# Designing a minibinder against a bacterial lyase

This site on a bacterial lyase poses a mixed chemical problem: a binder must satisfy the backbone of an exposed strand while covering a sheet where aromatic and aliphatic side chains lie among charged ones. The starting minibinder laid its second strand along that edge and its third and fourth helices across the sheet. All structures and outcomes here come from computational prediction, and real binding may differ.

Target sequence: MIEPLTPGQGARRVWADSQGAVWVSEWNSGHVSRYQPDTGTWTSWELPGDDPSTYAVYVDDTDTVWLSDFTANALVRFDPTTETFAEFRLPHQPGDVRQILGRSREVWGAESSADHLVLIRPTG

Starting binder: GRIIIRIDGEEIIEEPVTDELLKELSEEDFKKYLEFKEFLEKLAKSGISFEEMQQKINDYFFPLPESSSNKLIDVMVLLAIKVLKEYEQ

Folding the sequences together gives this model.
């Protein structure tokens, strides 16, 4: 079954991708981790920037990973196929996004301290 | 109002969302909101894990048409986030 993360990593949210892999936001370490149940393998990636603090995780219908980072005050997109990050700085600070939801081509973050929704939508 | 930030061809919209938006829904959209609320209430009583709750809620949004009212989507997302926060406790 799923083994617990190392103590002190600070797991906050979990989301499964289309392949059944489980993605975990690690608040204390500033990493996003993936668990592949078919092999029992963990892989971990550090978010960009200085001392990231990630809380929310969401995996969209293209298996792109979306995170929040309280330190950067941003939403963060992670493409696991290229292992690249993109940051989308929030206009309100602190945004404090603890939950991300979405649908095809739309990602929604809840700014818990501001009663705002943040939406990312591809243009064109 | 909404705050729209476009980054690398992607649009970021930030808007204040409160229960007052419910008063702005059309009659048709308010019925859709009530259907979603009922779905969430049943889900919260089903005894599933928080992670399953997240997934089932998010799956509800997939079949919604892209032409769906922004106000309806906003209040549905707000409600979903509130329910998830309460369920986590």
């Amino acid at each position: 079954m799923i083994e617990p993360l190392t103590p002190g990593q600070g797991a906050r949210r979990v989301w499964a991708d289309s392949q059944g892999a489980v993605w975990v936001s690690e608040w204390n370490s500033g990493h996003v981790s993936r668990y592949q149940p078919d092999t029992g393998t963990w892989t971990s990636w550090e978010l960009p920037g200085d001392d990231p603090s990630t809380y929310a995780v969401y995996v969209d219908d293209t298996d792109t990973v979306w995170l929040s980072d309280f330190t950067a005050n941003a939403l963060v997109r992670f493409d696991p196929t290229t292992e690249t990050f993109a940051e989308f700085r929030l206009p309100h600070q602190p945004g404090d996004v603890r939950q991300i939801l979405g649908r095809s081509r739309e990602v929604w973050g809840a700014e818990s301290s501001a009663d705002h929704l943040v939406l990312i939508r591809p243009t064109g | 109002g909404r705050i729209i930030i476009r980054i690398d061809g992607e649009e970021i919209i930030e808007e204040p969302v409160t229960d007052e938006l419910l008063k702005e829904l059309s009659e048709e959209d308010f019925k859709k909101y009530l259907e979603f609320k009922e779905f969430l209430e049943k889900l919260a009583k089903s005894g599933i894990s928080f992670e399953e709750m997240q997934q089932k809620i998010n799956d509800y949004f997939f079949p919604l048409p892209e032409s769906s009212s922004n106000k309806l989507i906003d209040v549905m997302v707000l409600l979903a986030i509130k329910v998830l926060k309460e369920y986590e406790q």

Each step mutated the best design so far, called the template. Mutations always refer to the binder.

## 1. I81M

I81, on helix 4, rested against target Q99 and A110. With methionine there, the binder was predicted to bind more strongly, and it became the template. M81 kept those contacts and added target I100, L101 and G109, probably because a longer, flexible chain could follow the sheet's surface.

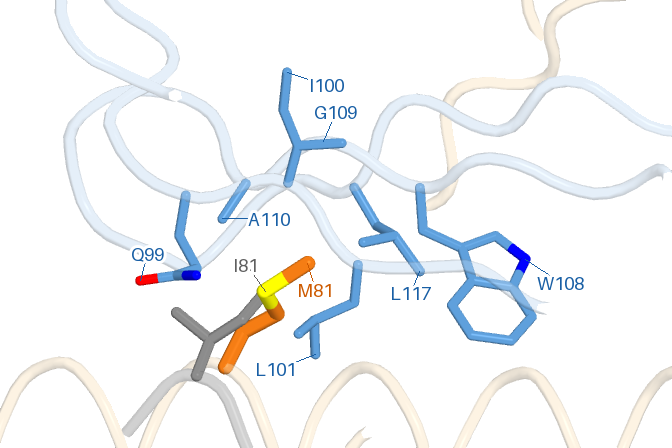
I81M near target Q99, L101 and A110, with the old side chain gray, the new one orange and target residues blue. Each close-up shows one of several predicted models, with close polar atoms joined by dashes; the text follows the consensus of the predictions, so the two can differ.

## 2. I5M+Q54W

I5, on strand 1, touched target P91. Q54, on helix 3, lay against target W15 and hydrogen-bonded to Q99 and the V14 backbone. Following these mutations, predicted binding was far weaker, and the pair was dropped. No reliable pose emerged, so contacts could not explain the loss, though tryptophan may have been too bulky for glutamine's place.

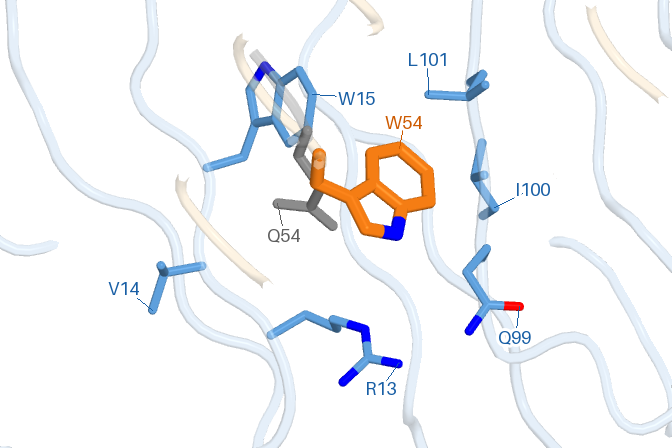
Q54W near target V14, W15 and Q99.

## 3. E14I+V77A

E14, on strand 2, met target P91, H92 and H116, near the like-charged E111. V77, on helix 4, touched target W108 and L117. Modelled binding was worse than the template's, which stayed. The pose shifted, with I14 retaining only target P91 and A77 only W108; either loss could have mattered.

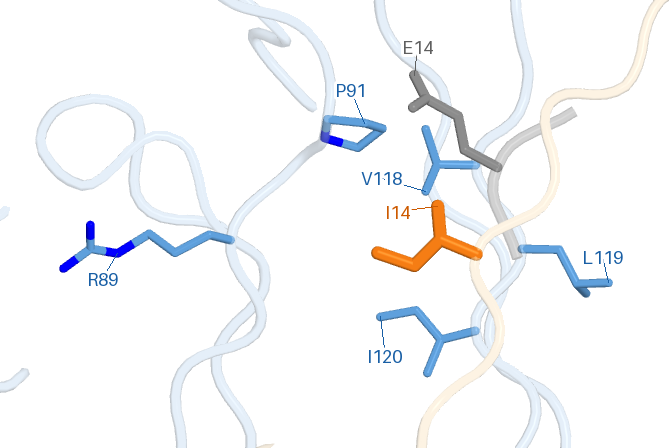
E14I near target P91 and V118, with the old binder overlaid on the new pose.

## 4. E10L+K85E

E10, on strand 2, grazed target I120, R121 and P122, while K85, on helix 4, had no lasting target contact. Predicted binding moved upward, and both mutations were kept. L10 settled against target F88 and I120, and the backbones of binder G9 and L10 bonded to target T123. E85 made no stable contact. Leucine plausibly suited this nonpolar patch, although neither mutation was tested alone.

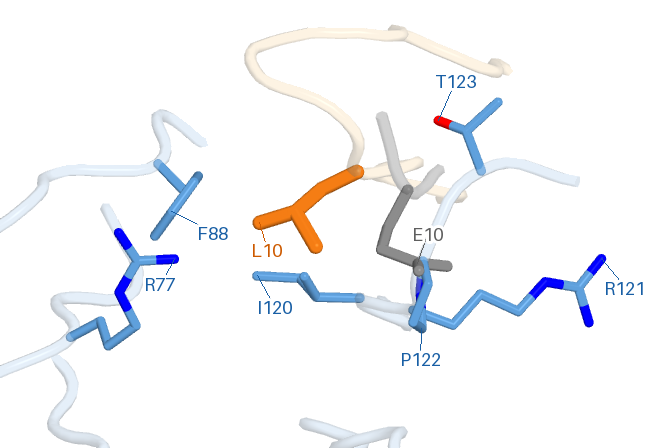
E10L near target F88, I120 and T123.

## 5. Q54D

Q54 lay against target W15 and hydrogen-bonded to target V14 and Q99. With aspartate instead, the binder was expected to bind far less strongly, and the template stood. D54 held no lasting contact, probably being too short to reach glutamine's partners.

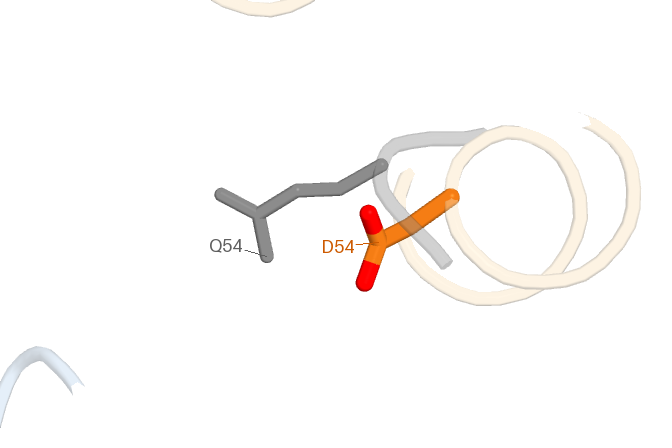
Q54D, with the old binder overlaid on the new pose and no target residue near enough to draw.

## 6. V77F

V77 sat against target W108 and L117. Following V77F, the binder was predicted to bind about as tightly as the template, which was retained. The ring additionally reached target L101, G109 and A110, but binder M81 lost target I100 and W108, and binder L78 lost target A114. Gains and losses may have cancelled.

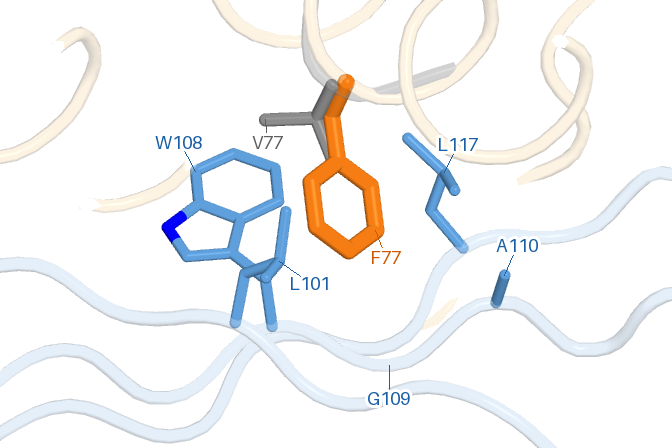
V77F near target L101, W108 and L117.

## 7. G9K

G9, in the loop before strand 2, hydrogen-bonded through its backbone to target T123. Computed binding after G9K was worse, and glycine stayed. K9 lost its hold, the pose shifted, and binder L10 and E11 lost backbone bonds too. The turn may need a conformation that glycine adopts more easily.

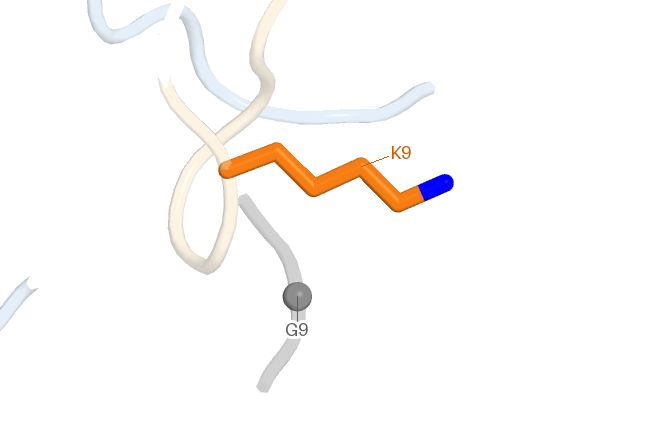
G9K, with the old binder overlaid on the new pose and no target residue within drawing range.

## 8. V17E+A80S

V17, just past strand 2, paired its backbone with target D115 and touched L117. A80, on helix 4, brushed target L101. Predicted binding went down, and neither mutation was kept. E17 had no stable contact, while S80 still only brushed target L101. A carboxylate beside the target's aspartate and leucine was a plausible cause, though not isolated.

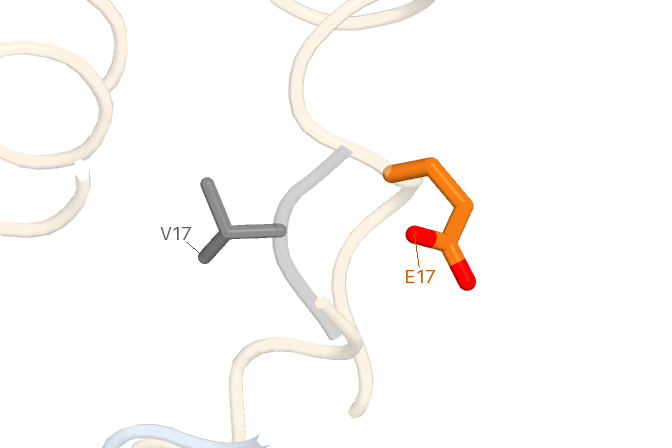
V17E, with the old binder overlaid on the new pose and no target residue close enough to show.

## 9. E51K+F62M

On helix 3, E51 touched target V14, and F62 lay against target D61, R103 and S104. The mutant was predicted to bind less strongly and was set aside. In a shifted pose, K51 lost contact, M62 moved to target R13 and V14, and binder Q54 lost its hydrogen bonds. Either mutation might have unseated the helix.

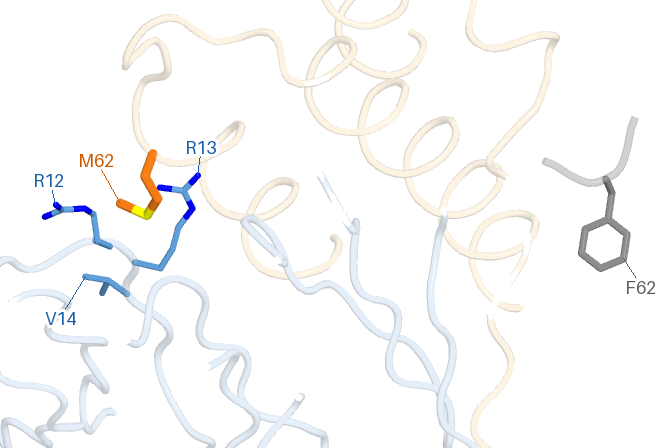
F62M near target R12, R13 and V14, with the old binder overlaid on the new pose.

## 10. V77S

V77 contacted target W108 and L117. Following V77S, modelled binding was less tight, so valine remained. S77 kept both contacts and hydrogen-bonded to target W108, but that bond probably did not repay burying a hydroxyl among nonpolar groups.

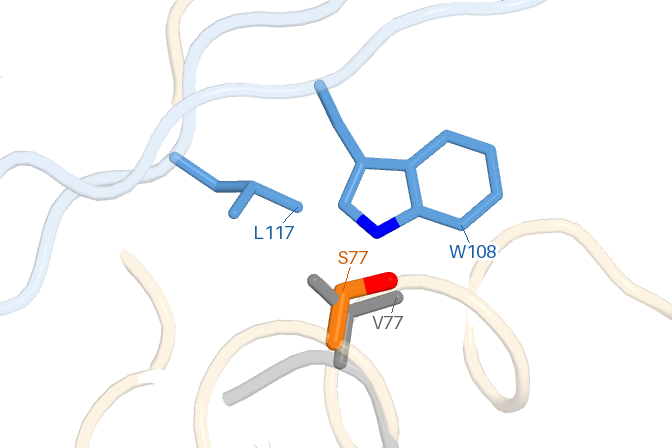
V77S near target W108 and L117.

## 11. E14A+E66Y

E14 touched target P91, H92, E111 and H116, bonding to the H92 backbone. E66, in a loop, skimmed target R103 and R105. Expected binding was worse than the template's, and the pair was discarded. Y66 gained target R103, E106 and a bond to the S104 backbone, but A14 kept only target P91, and binder V17 lost its pairing with target D115. Losses along the strand may have outweighed the loop's gains.

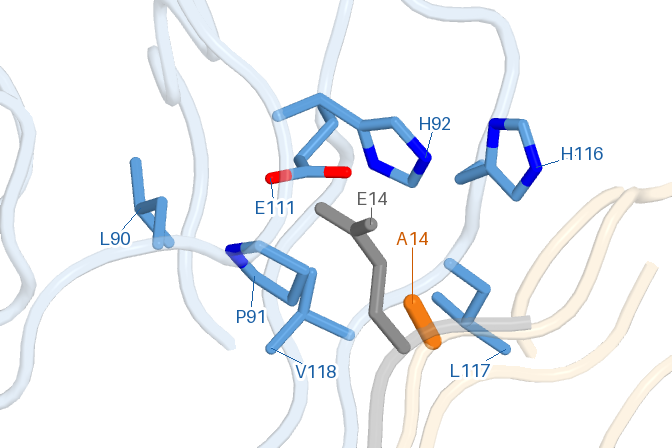
E14A near target P91, H92 and H116.

## 12. Q54Y

Q54 bridged the target's V14 backbone and Q99, beside W15. With tyrosine, predicted binding declined, and the template was unchanged. Y54 lay against target W15, Q99, I100 and L101 and bonded to the I100 backbone, but glutamine's hydrogen bonds were gone, and binder L84 lost target Q99 and L101. Extra bulk apparently could not replace a precise polar fit.

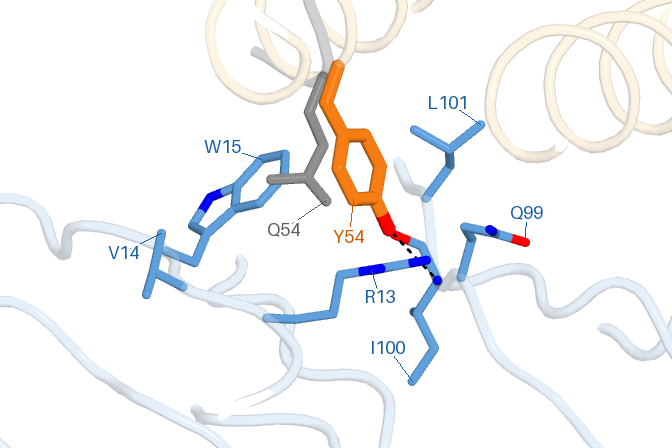
Q54Y near target W15, Q99 and I100.

## 13. I3T+F50W

I3, on strand 1, touched target P91, and F50, on helix 3, touched target R13. The mutant was computed to bind less strongly and was not retained. Both new residues kept the same partners, but binder Q54 lost target Q99. The larger ring may have disturbed it, though threonine could also have contributed.

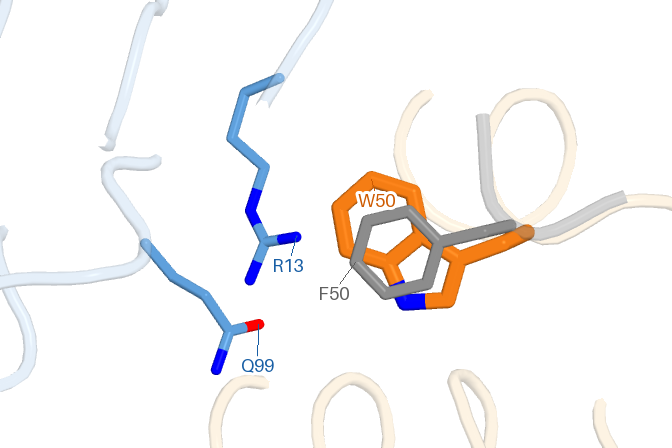
F50W near target R13 and Q99.

## 14. I73L+D74N

On helix 4, I73 made only glancing contact with target R103 and W108, as did D74 with target L117 and L119. Following these mutations, predicted binding was tighter, and this became the template. L73 settled on target W108 and N74 on L117, while the backbone of binder L64 bonded to target R103. A different branching pattern and the removal of charge beside leucines could both have helped.

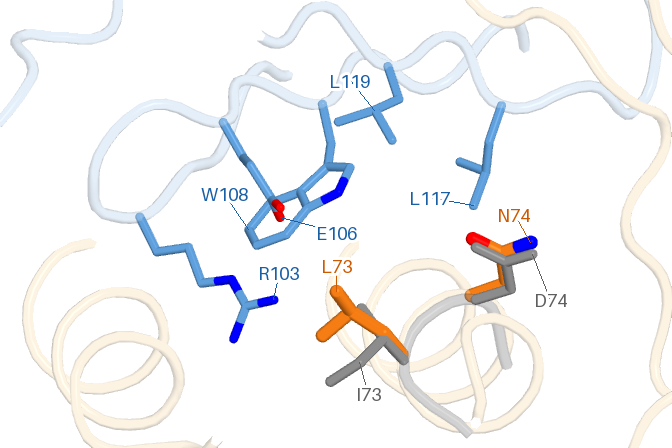
I73L+D74N near target W108, L117 and L119.

## 15. E14R+F61L

E14 lay among target P91, H92, E111 and H116, and F61, on helix 3, rested on target W108. Modelled binding was far worse, so the template stayed. R14 formed a salt bridge with target E111, but the pose shifted: L61 moved to target Q99, and binder F50, E51 and Q54 lost contacts with target R13 and V14. The charge pair seemingly could not offset a displaced helix, whichever mutation moved it.

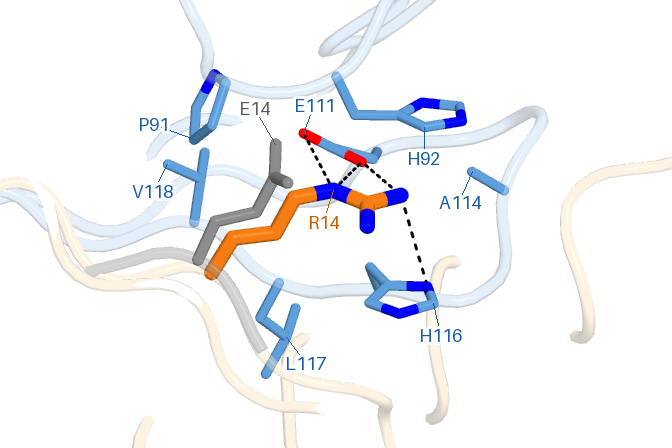
E14R near target H92, E111 and H116.

## 16. A80Y+E88D

On helix 4, A80 hardly reached target L101, and E88 formed a salt bridge with target R13. The predicted trend in binding was downward, and neither was carried forward. D88 kept the bridge and Y80 reached target L101, but binder M81 and L84 lost that leucine, suggesting that the ring displaced its neighbours.

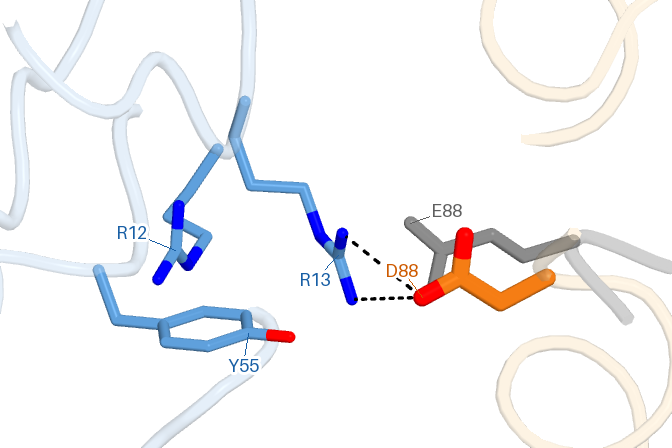
E88D near target R12, R13 and Y55.

## 17. V77F

V77 still touched target W108 and L117, now in a template carrying L73 and N74. With phenylalanine, the binder was predicted to bind more strongly, and the mutation was kept. F77 spanned target L101, W108, G109, A110 and L117, as in step 6, while binder E15, V17 and N58 gained contacts. The mutations at 73 and 74 may have let the ring fit at less cost.

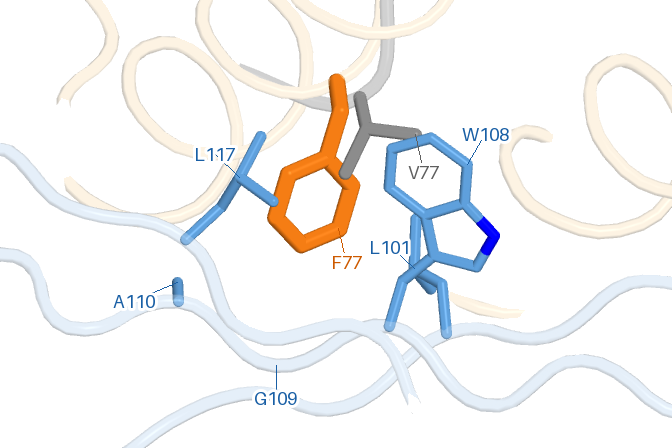
V77F near target L101, W108, A110 and L117.

## The resulting design

The best design carried E10L+I73L+D74N+V77F+M81 in place of the original residues, M81 coming from step 1, together with K85E. It had a confidently modelled interface and was predicted to bind far better than the start.

Final binder: GRIIIRIDGLEIIEEPVTDELLKELSEEDFKKYLEFKEFLEKLAKSGISFEEMQQKINDYFFPLPESSSNKLLNVMFLLAMKVLEEYEQ

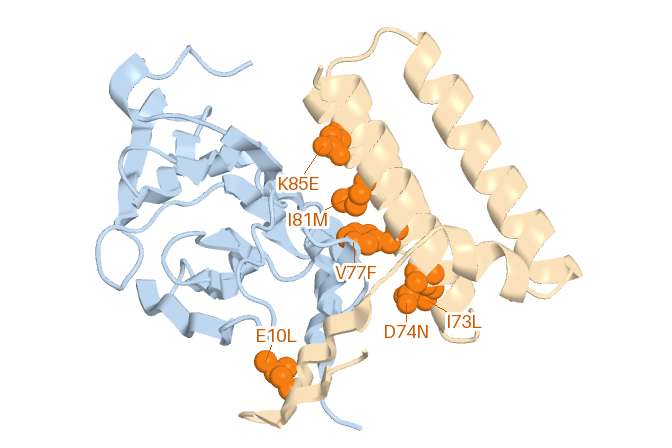
The final complex, with the target pale blue, the binder pale orange and side chains that differ from the start as orange spheres.

## What this target wants

The predictions favored a binder strand paired along target D115 to T123, with glycine at binder position 9 and nonpolar residues at 10 and 17. Designs replacing E14 all fared worse, though each carried a second mutation.

Over target L101, W108, A110 and L117, they favored nonpolar packing from helix 4: methionine at 81 and phenylalanine at 77, the latter helping only once L73 and N74 were present. On helix 3, they favored glutamine at 54, bonded to target V14 and Q99, and keeping the phenylalanines at 50, 61 and 62, although those were never changed alone.

The predictions argued against a small polar residue at 77, a short acid or an aromatic ring at 54, and new contacts gained at the expense of existing ones.